How does a small protein grip a site where charged side chains surround exposed backbone and a little hydrophobic surface? Every polar group it buries must be compensated for the water it loses. That was the problem phosphoribosylglycinamide formyltransferase posed for an 87-residue minibinder. All structures and outcomes here were computed rather than measured.

The target: MAKKRLAVLISGRGSNMQALMNAPHLAGEIVLVVANRAASAGLEVARQAGIQTHYFPLKPYKDAGKSREAYDRDLAALIRGYAPDLTVLAGWMHILSAGFIEALNGHVINLHPALPGQFAGANAIERAYQAYQRGEITQTGCMVHYVVPEVDAGPVIDYATVPILPDDTLETLTGRIQHAEHRLIVAAVNQALRDND

The starting binder: MSREDMTKEEFEEELEDQLDNMFYSYKKHGGGGLPDLTLEELVDLYKNDRPSLESLFSEISSGSPFYDPDAIDFFLEQFEEFIERYL

Predicted starting complex, target first:
Amino acid sequence: MAKKRLAVLISGRGSNMQALMNAPHLAGEIVLVVANRAASAGLEVARQAGIQTHYFPLKPYKDAGKSREAYDRDLAALIRGYAPDLTVLAGWMHILSAGFIEALNGHVINLHPALPGQFAGANAIERAYQAYQRGEITQTGCMVHYVVPEVDAGPVIDYATVPILPDDTLETLTGRIQHAEHRLIVAAVNQALRDND
Amino acid sequence: MSREDMTKEEFEEELEDQLDNMFYSYKKHGGGGLPDLTLEELVDLYKNDRPSLESLFSEISSGSPFYDPDAIDFFLEQFEEFIERYL
Repeated sequence: MAKKRLAVLISGRGSNMQALMNAPHLAGEIVLVVANRAASAGLEVARQAGIQTHYFPLKPYKDAGKSREAYDRDLAALIRGYAPDLTVLAGWMHILSAGFIEALNGHVINLHPALPGQFAGANAIERAYQAYQRGEITQTGCMVHYVVPEVDAGPVIDYATVPILPDDTLETLTGRIQHAEHRLIVAAVNQALRDND
Repeated sequence: MSREDMTKEEFEEELEDQLDNMFYSYKKHGGGGLPDLTLEELVDLYKNDRPSLESLFSEISSGSPFYDPDAIDFFLEQFEEFIERYL
């Protein structure tokens, strides 16, 4: 039987995209990887693995006076051309518009390196680490959720709790969270594909 | 990746993505009339018109209630570091 089809969006190194690529029990096949940055190491990894890749920068839209919504519309059209069953934001740094989500029928999920309801937006790991240093929390985590127009606020598929340890640096905490992310994203993608079957 | 390990181009793209999100969020929450500045234009304000730069980020902060004020401060620290390294 043909596997389900995945599109993956990244901005940088794409460690979660690579975890999906290397997962022995992934219920889907990555048919497209898109990056918004020329320097994305993850895009090159995907290209060398024979996956279809697209570099899709925002700058030409800004230079032409086009809106962020126009960029999102064209991005959604590109993705739809590959007929994905699920689109995965795996380190994608742009806030996506409601029009993008609607164009993909809401089959868009995101991995965010914080527990549900915590540290929405950028630098979530650093903000959690600083909250720990202030005595406000003792643990953090990561989650995978459906994307809605509100940043990091959609229905949660699954999450993993990660302790913050007294001897942690930001680097050691980041590594612990990333290890949890790599396991979580595979399980969450498989669950999302089952739920939409 | 730490900022010390980034190439100039990687650092530029990181800053550009953050800046683009700030302007988009500001406009999405009802902000209007604020120009959609490029990173280059922001550098020009930093060098030639600091009061306008400060006023710009004060307006973004006040007009984008979803954004954590710490996230804007983190951007500004990175932006100033970029300028010190390369400009």

Each mutant carried swaps in the binder and was compared with the reference, the best design so far.

## Mutant 1

Judged against the starting reference, p.Glu10Trp/p.Asp20Tyr/p.Lys28Gln/p.Asp36Gln greatly diminished predicted binding. Binder Asp20, on helix 1, had formed a salt bridge with target Lys62, which tyrosine could not supply. Glu10 and Lys28 had also touched the target, and with no reliable pose, the cause stayed open.

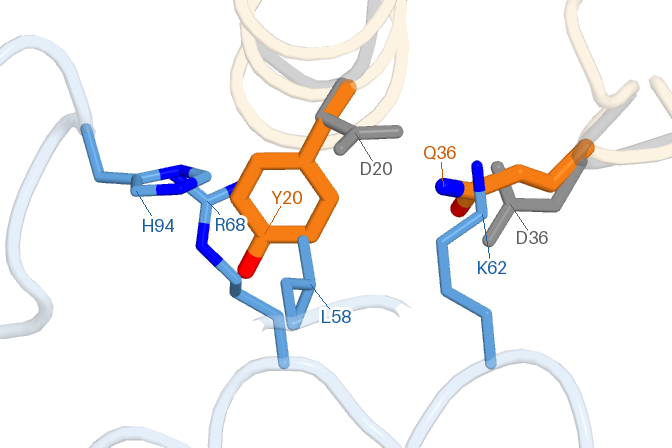
Swaps p.Asp20Tyr/p.Asp36Gln overlaid on the reference pose, with old side chains gray, new ones orange, and target Leu58, Lys62 and Arg68 blue. Dashes in these pictures mark polar contacts in a single prediction; the text counts only contacts that most of the models share.

## Mutant 2

With p.Tyr24His/p.Phe74Met in place, the binder was predicted to fall far below the reference. Its Tyr24 had rested against target Arg68, Ile95 and Ser97, and its Phe74 against the target surface around Glu126. Either replacement may have loosened that packing, but the mutant could not be placed confidently.

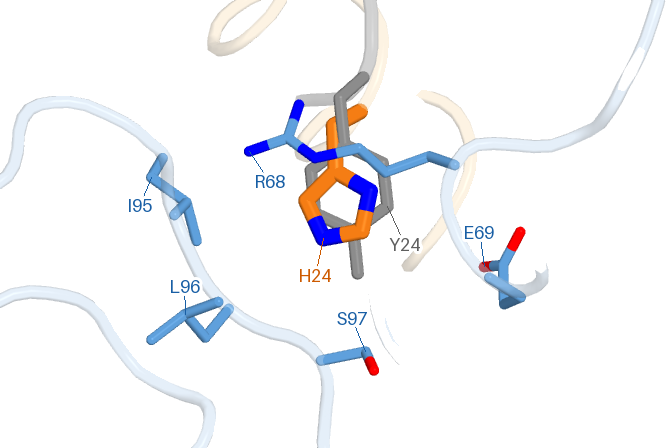
Swap p.Tyr24His beside target Arg68, Ile95 and Ser97.

## Mutant 3

After p.Met1Phe/p.Asp20Glu, the binder was expected to bind much more loosely. Its Glu20 kept the bridge to target Lys62 but lost the backbone hydrogen bond to target Arg68, suggesting that length mattered alongside charge. Binder residue 1 also left target Arg13, so neither swap could be blamed alone.

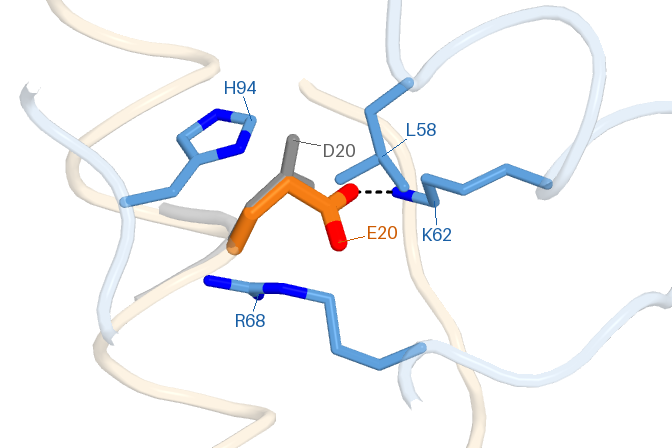
Swap p.Asp20Glu beside target Leu58, Lys62 and Arg68.

## Mutant 4

For p.Glu13Ser/p.Asp20Glu, the computed call was far worse. Binder Glu13 had hydrogen-bonded to the backbone of target Ala38 and Ala39. Serine was probably too short to reach, and the longer acid at 20 was again suspect, though no dependable pose emerged.

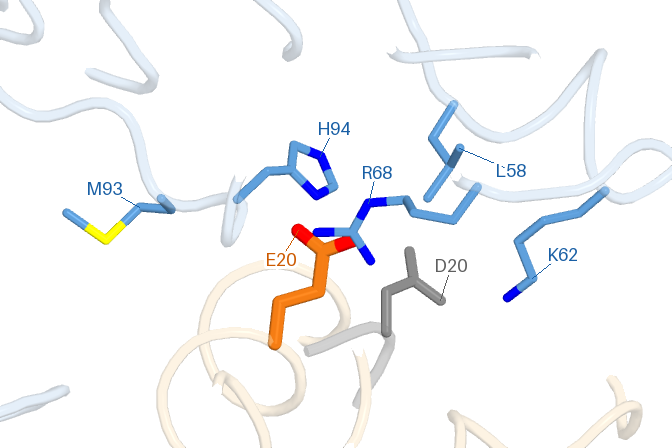
Swap p.Asp20Glu overlaid on the reference pose, near target Lys62 and Arg68.

## Mutant 5

Against the reference, p.Asn21Trp/p.Lys28Phe sharply reduced predicted binding. Binder Asn21 had hydrogen-bonded to target Arg68 and the backbone of target Met93 and Ile95, while binder Lys28 reached the backbone of target Pro149. Bulky aromatics presumably could not reproduce those bonds; the pose was unresolved.

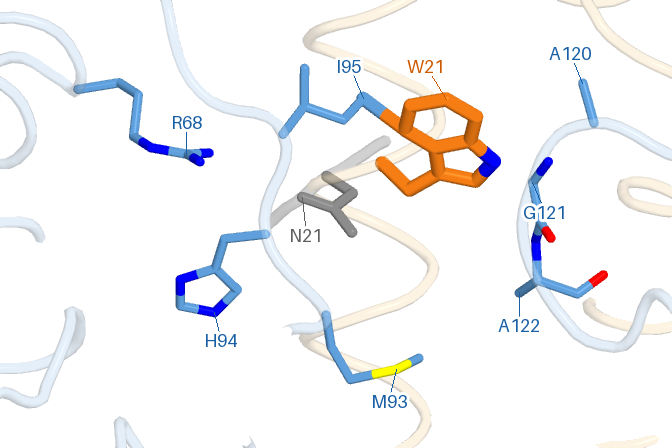
Swap p.Asn21Trp among target Arg68, Met93, His94 and Ile95.

## Mutant 6

Carrying p.Glu14Arg/p.Asn21Met, the modelled binder badly underperformed the reference. Its Glu14 had paired with target Arg37, so arginine there risked repulsion, while methionine lacked the hydrogen-bonding amide of Asn21. Without a trustworthy pose, both explanations remained inferences.

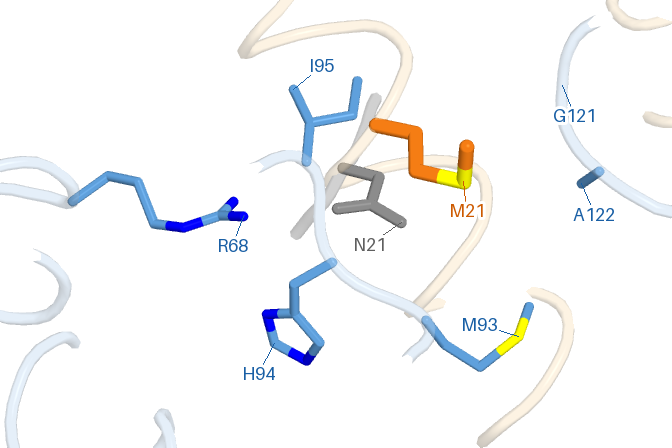
Swap p.Asn21Met among target Arg68, Met93 and Ile95.

## Mutant 7

After p.Tyr67Asp/p.Phe74Ser, the binder was predicted to bind tighter, and this mutant became the reference. Its Tyr67 had only grazed target Ile95, and Asp67 made no lasting contact. On binder helix 4, Ser74 traded broad aromatic packing for a hydrogen bond to target Asn123, which binder Gln78 now engaged too. Perhaps a smaller side chain let the helix settle against this polar patch, though neither swap was tested alone.

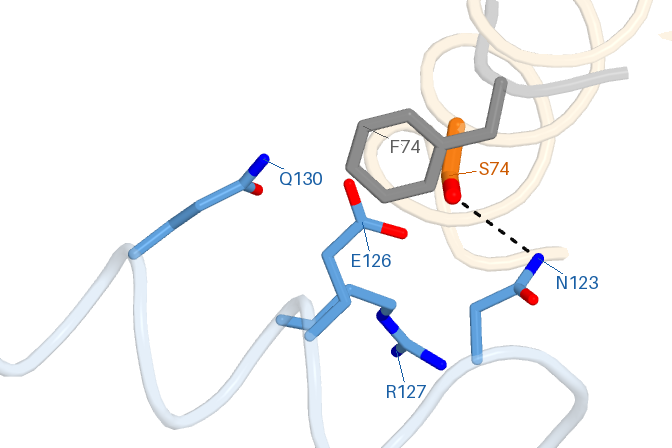
Swap p.Phe74Ser beside target Asn123, Glu126, Arg127 and Gln130.

## Mutant 8

The prediction for p.Asp20Asn/p.Lys28Arg came out far worse. Binder Arg28 preserved the hydrogen bond to target Pro149. Binder Asn20 hydrogen-bonded to target Lys62, but the salt bridge and the bond to target Arg68 vanished, making the missing charge a plausible cause.

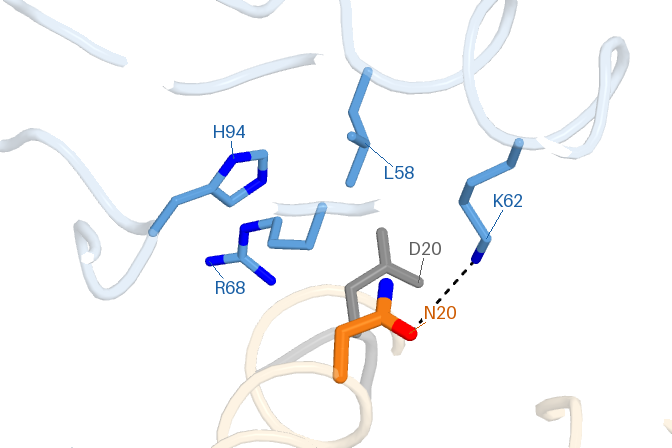
Swap p.Asp20Asn beside target Lys62 and Arg68.

## Mutant 9

Compared with the reference, p.Met6Asn/p.Glu13Asp/p.Asp70Gln/p.Glu77Leu diminished predicted binding. Binder Asp13 still lay against target Arg37 but, one carbon shorter, no longer bonded to the neighbouring backbone. Binder Glu14 also lost its salt bridge. Reach at 13 seemed important, although the other swaps may have contributed.

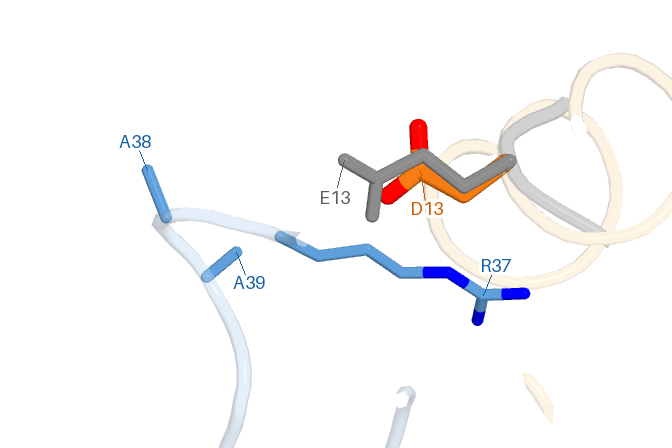
Swap p.Glu13Asp beside target Arg37, Ala38 and Ala39.

## Mutant 10

With p.Asn21Asp/p.Tyr24Asp/p.Phe75Asn/p.Gln78Gly, the binder trailed the reference by a wide predicted margin. No convincing pose was found. Aspartate at 21 could not donate hydrogen bonds as the amide could, and at 24 it replaced a ring covering target Ile95 with a charge that might repel target Glu69.

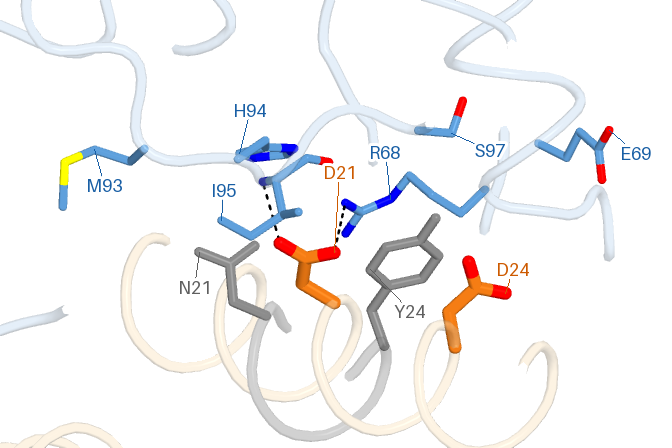
Swaps p.Asn21Asp/p.Tyr24Asp near target Arg68, Glu69 and Ile95.

## Mutant 11

After p.Glu13Lys/p.Glu14Ser/p.Tyr24Pro/p.Asp68Glu, much looser binding was expected. The binder gave up acids facing target Arg37 and lengthened the one paired with target Arg127. Proline may also have distorted helix 1, but the modelled complex was too uncertain to tell.

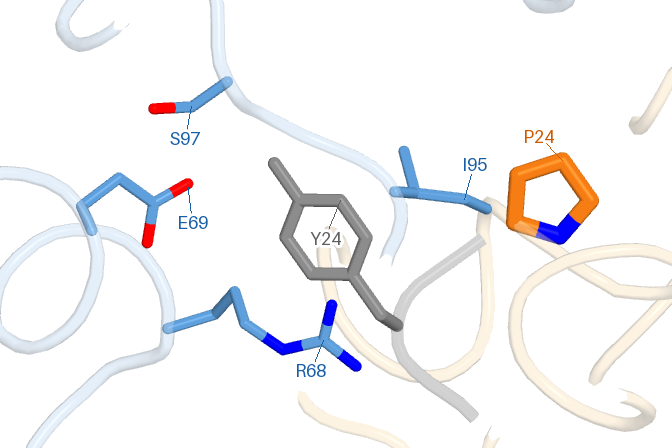
Swap p.Tyr24Pro overlaid on the reference pose, near target Arg68, Glu69 and Ile95.

## Mutant 12

For p.Arg3Gln/p.Asn21Met/p.Ala71Leu/p.Glu77Ile, the computed verdict was far worse. Binder Arg3 had formed a salt bridge with target Glu126, which neutral glutamine could not keep. Like every mutant lacking Asn21, this one found no reliable pose, although that residue never changed alone.

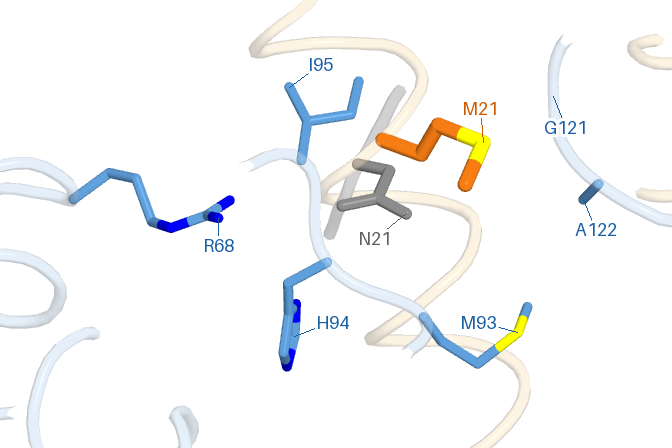
Swap p.Asn21Met beside target Met93, His94 and Ile95.

## Mutant 13

Judged against the reference, p.Lys28Arg/p.Asp70Glu/p.Ser74Val/p.Glu77Arg improved predicted binding, and all four swaps were carried forward. The binder's longer Glu70 reached a salt bridge with target Arg134, and its Val74 exchanged a hydrogen bond for packing across target Asn123 and Glu126. Binder Arg77 only brushed the surface but replaced an acid near target Glu126, plausibly relieving repulsion. Binder Arg28 still bonded to target Pro149. The gain belonged to the set.

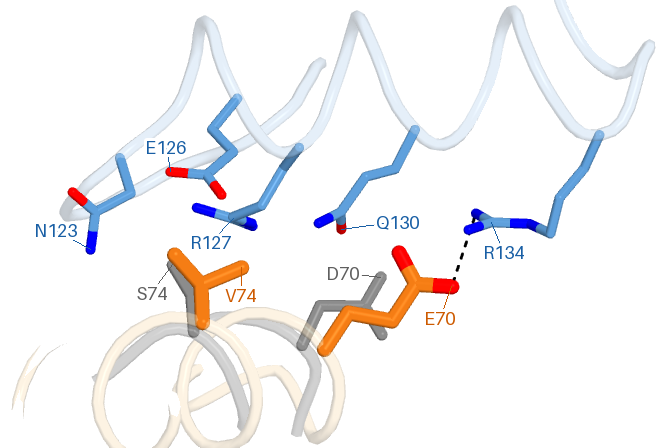
Swaps p.Asp70Glu/p.Ser74Val near target Asn123, Glu126 and Arg134.

## Mutant 14

With p.Asp5Glu/p.Arg28Tyr/p.Phe66Ile/p.Glu70Trp in place, the modelled binder greatly underperformed the new reference. Tryptophan could not form the salt bridge to target Arg134, and the swaps at 28 and 66 endangered contacts with target Pro149 and Val151. The pose was too doubtful to separate these effects.

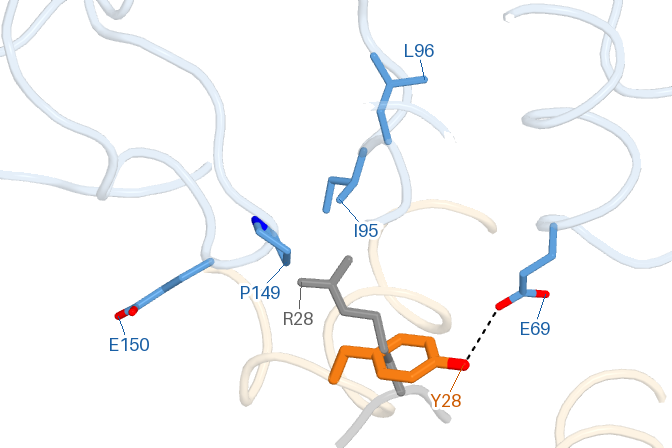
Swap p.Arg28Tyr beside target Pro149 and Glu150.

## Mutant 15

Following p.Glu13Leu/p.Gln18Phe/p.Val74Gln/p.Arg77His, the predicted grip was far weaker. Binder Glu13 had bonded to the target backbone, and binder Gln18 to target Asn123. Hydrophobic replacements probably left those partners unsatisfied, though no firm pose was available to show it.

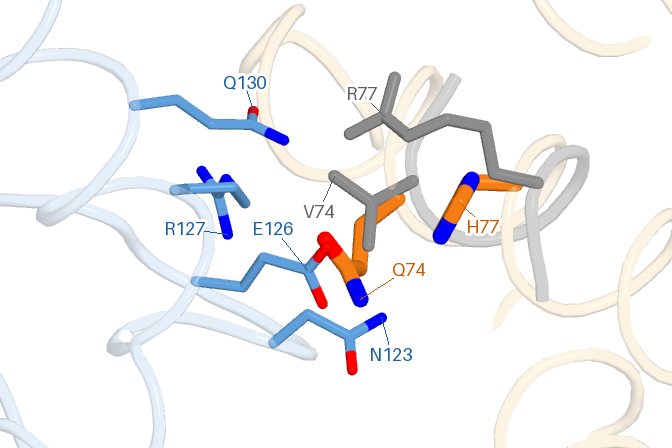
Swaps p.Val74Gln/p.Arg77His overlaid on the reference pose, near target Asn123, Glu126 and Gln130.

## Mutant 16

On p.Leu19Val/p.Asp20Asn, the predicted call was far worse. Binder residue 19 made no stable target contact before or after, while Asn20 again reduced the salt bridge with target Lys62 to a hydrogen bond. That echoed mutant 8, although valine might also have destabilized the helix.

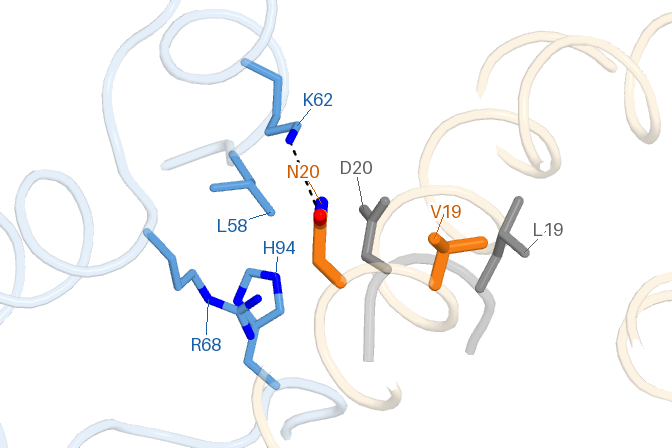
Swaps p.Leu19Val/p.Asp20Asn with target Leu58, Lys62 and Arg68.

## Mutant 17

Relative to the reference, p.Phe66Lys/p.Glu70Asp/p.Val74Leu/p.Arg77Gln weakened computed binding. The binder's shorter Asp70 lay against target Arg127 instead of pairing with target Arg134. Its Lys66 lost target Val151, and its Leu74 touched only target Asn123. These peripheral losses probably added up.

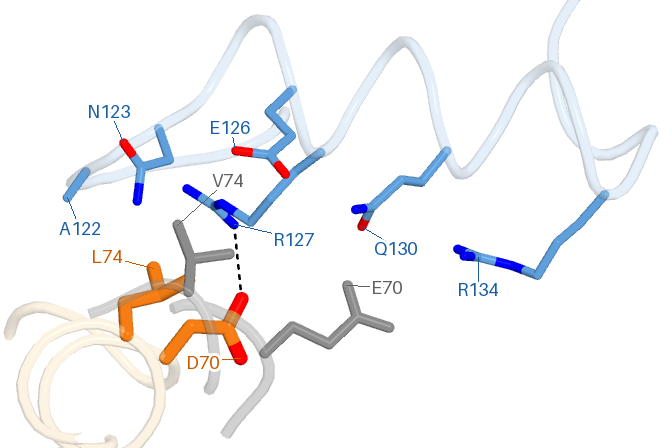
Swaps p.Glu70Asp/p.Val74Leu near target Asn123, Arg127 and Arg134.

## Mutant 18

Bearing p.Arg3Lys/p.Glu13Gln/p.Gln18Lys/p.Phe75Leu, the binder was predicted to lag far behind the reference. Its Lys3 failed to pair with target Glu126, and its Gln13 lost the bonds to the target backbone. Binder Glu10 and Glu14 also lost their bridges to target Arg13 and Arg37, suggesting that even mild-looking swaps could unsettle a wider network.

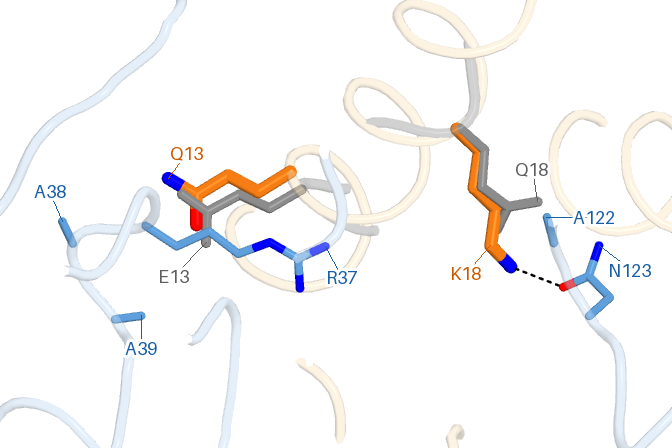
Swaps p.Glu13Gln/p.Gln18Lys near target Arg37, Ala38, Ala39 and Asn123.

## What the target wanted

The best design was mutant 13, with predicted binding far better than the start's. Altogether it carried p.Lys28Arg/p.Tyr67Asp/p.Asp70Glu/p.Phe74Val/p.Glu77Arg.

Its sequence: MSREDMTKEEFEEELEDQLDNMFYSYKRHGGGGLPDLTLEELVDLYKNDRPSLESLFSEISSGSPFDDPEAIDVFLRQFEEFIERYL

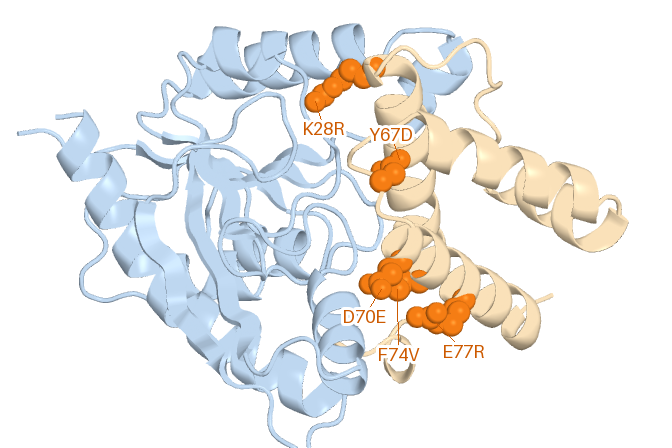
The final complex, with the target pale blue, the binder pale orange, and side chains differing from the start as orange spheres.

The predictions favored a precisely fitted polar face on binder helix 1. Acids at 10, 14 and 17 met target Arg13 and Arg37, glutamate at 13 reached the backbone of target Ala38 and Ala39, and aspartate at 20 paired with target Lys62. Asparagine at 21 and tyrosine at 24 engaged target Arg68 and Ile95, while lysine or arginine at 28 bonded to target Pro149.

Helix 4 offered more room for change. There the predictions favored glutamate at 70 for target Arg134, a compact residue at 74 beside target Asn123, and no acid at 77 near target Glu126.

They argued against reversing, neutralizing or resizing the interface acids of helix 1, and against replacing its hydrogen-bonding side chains with hydrophobic bulk. Because swaps always came in groups, each single-position preference remained an inference.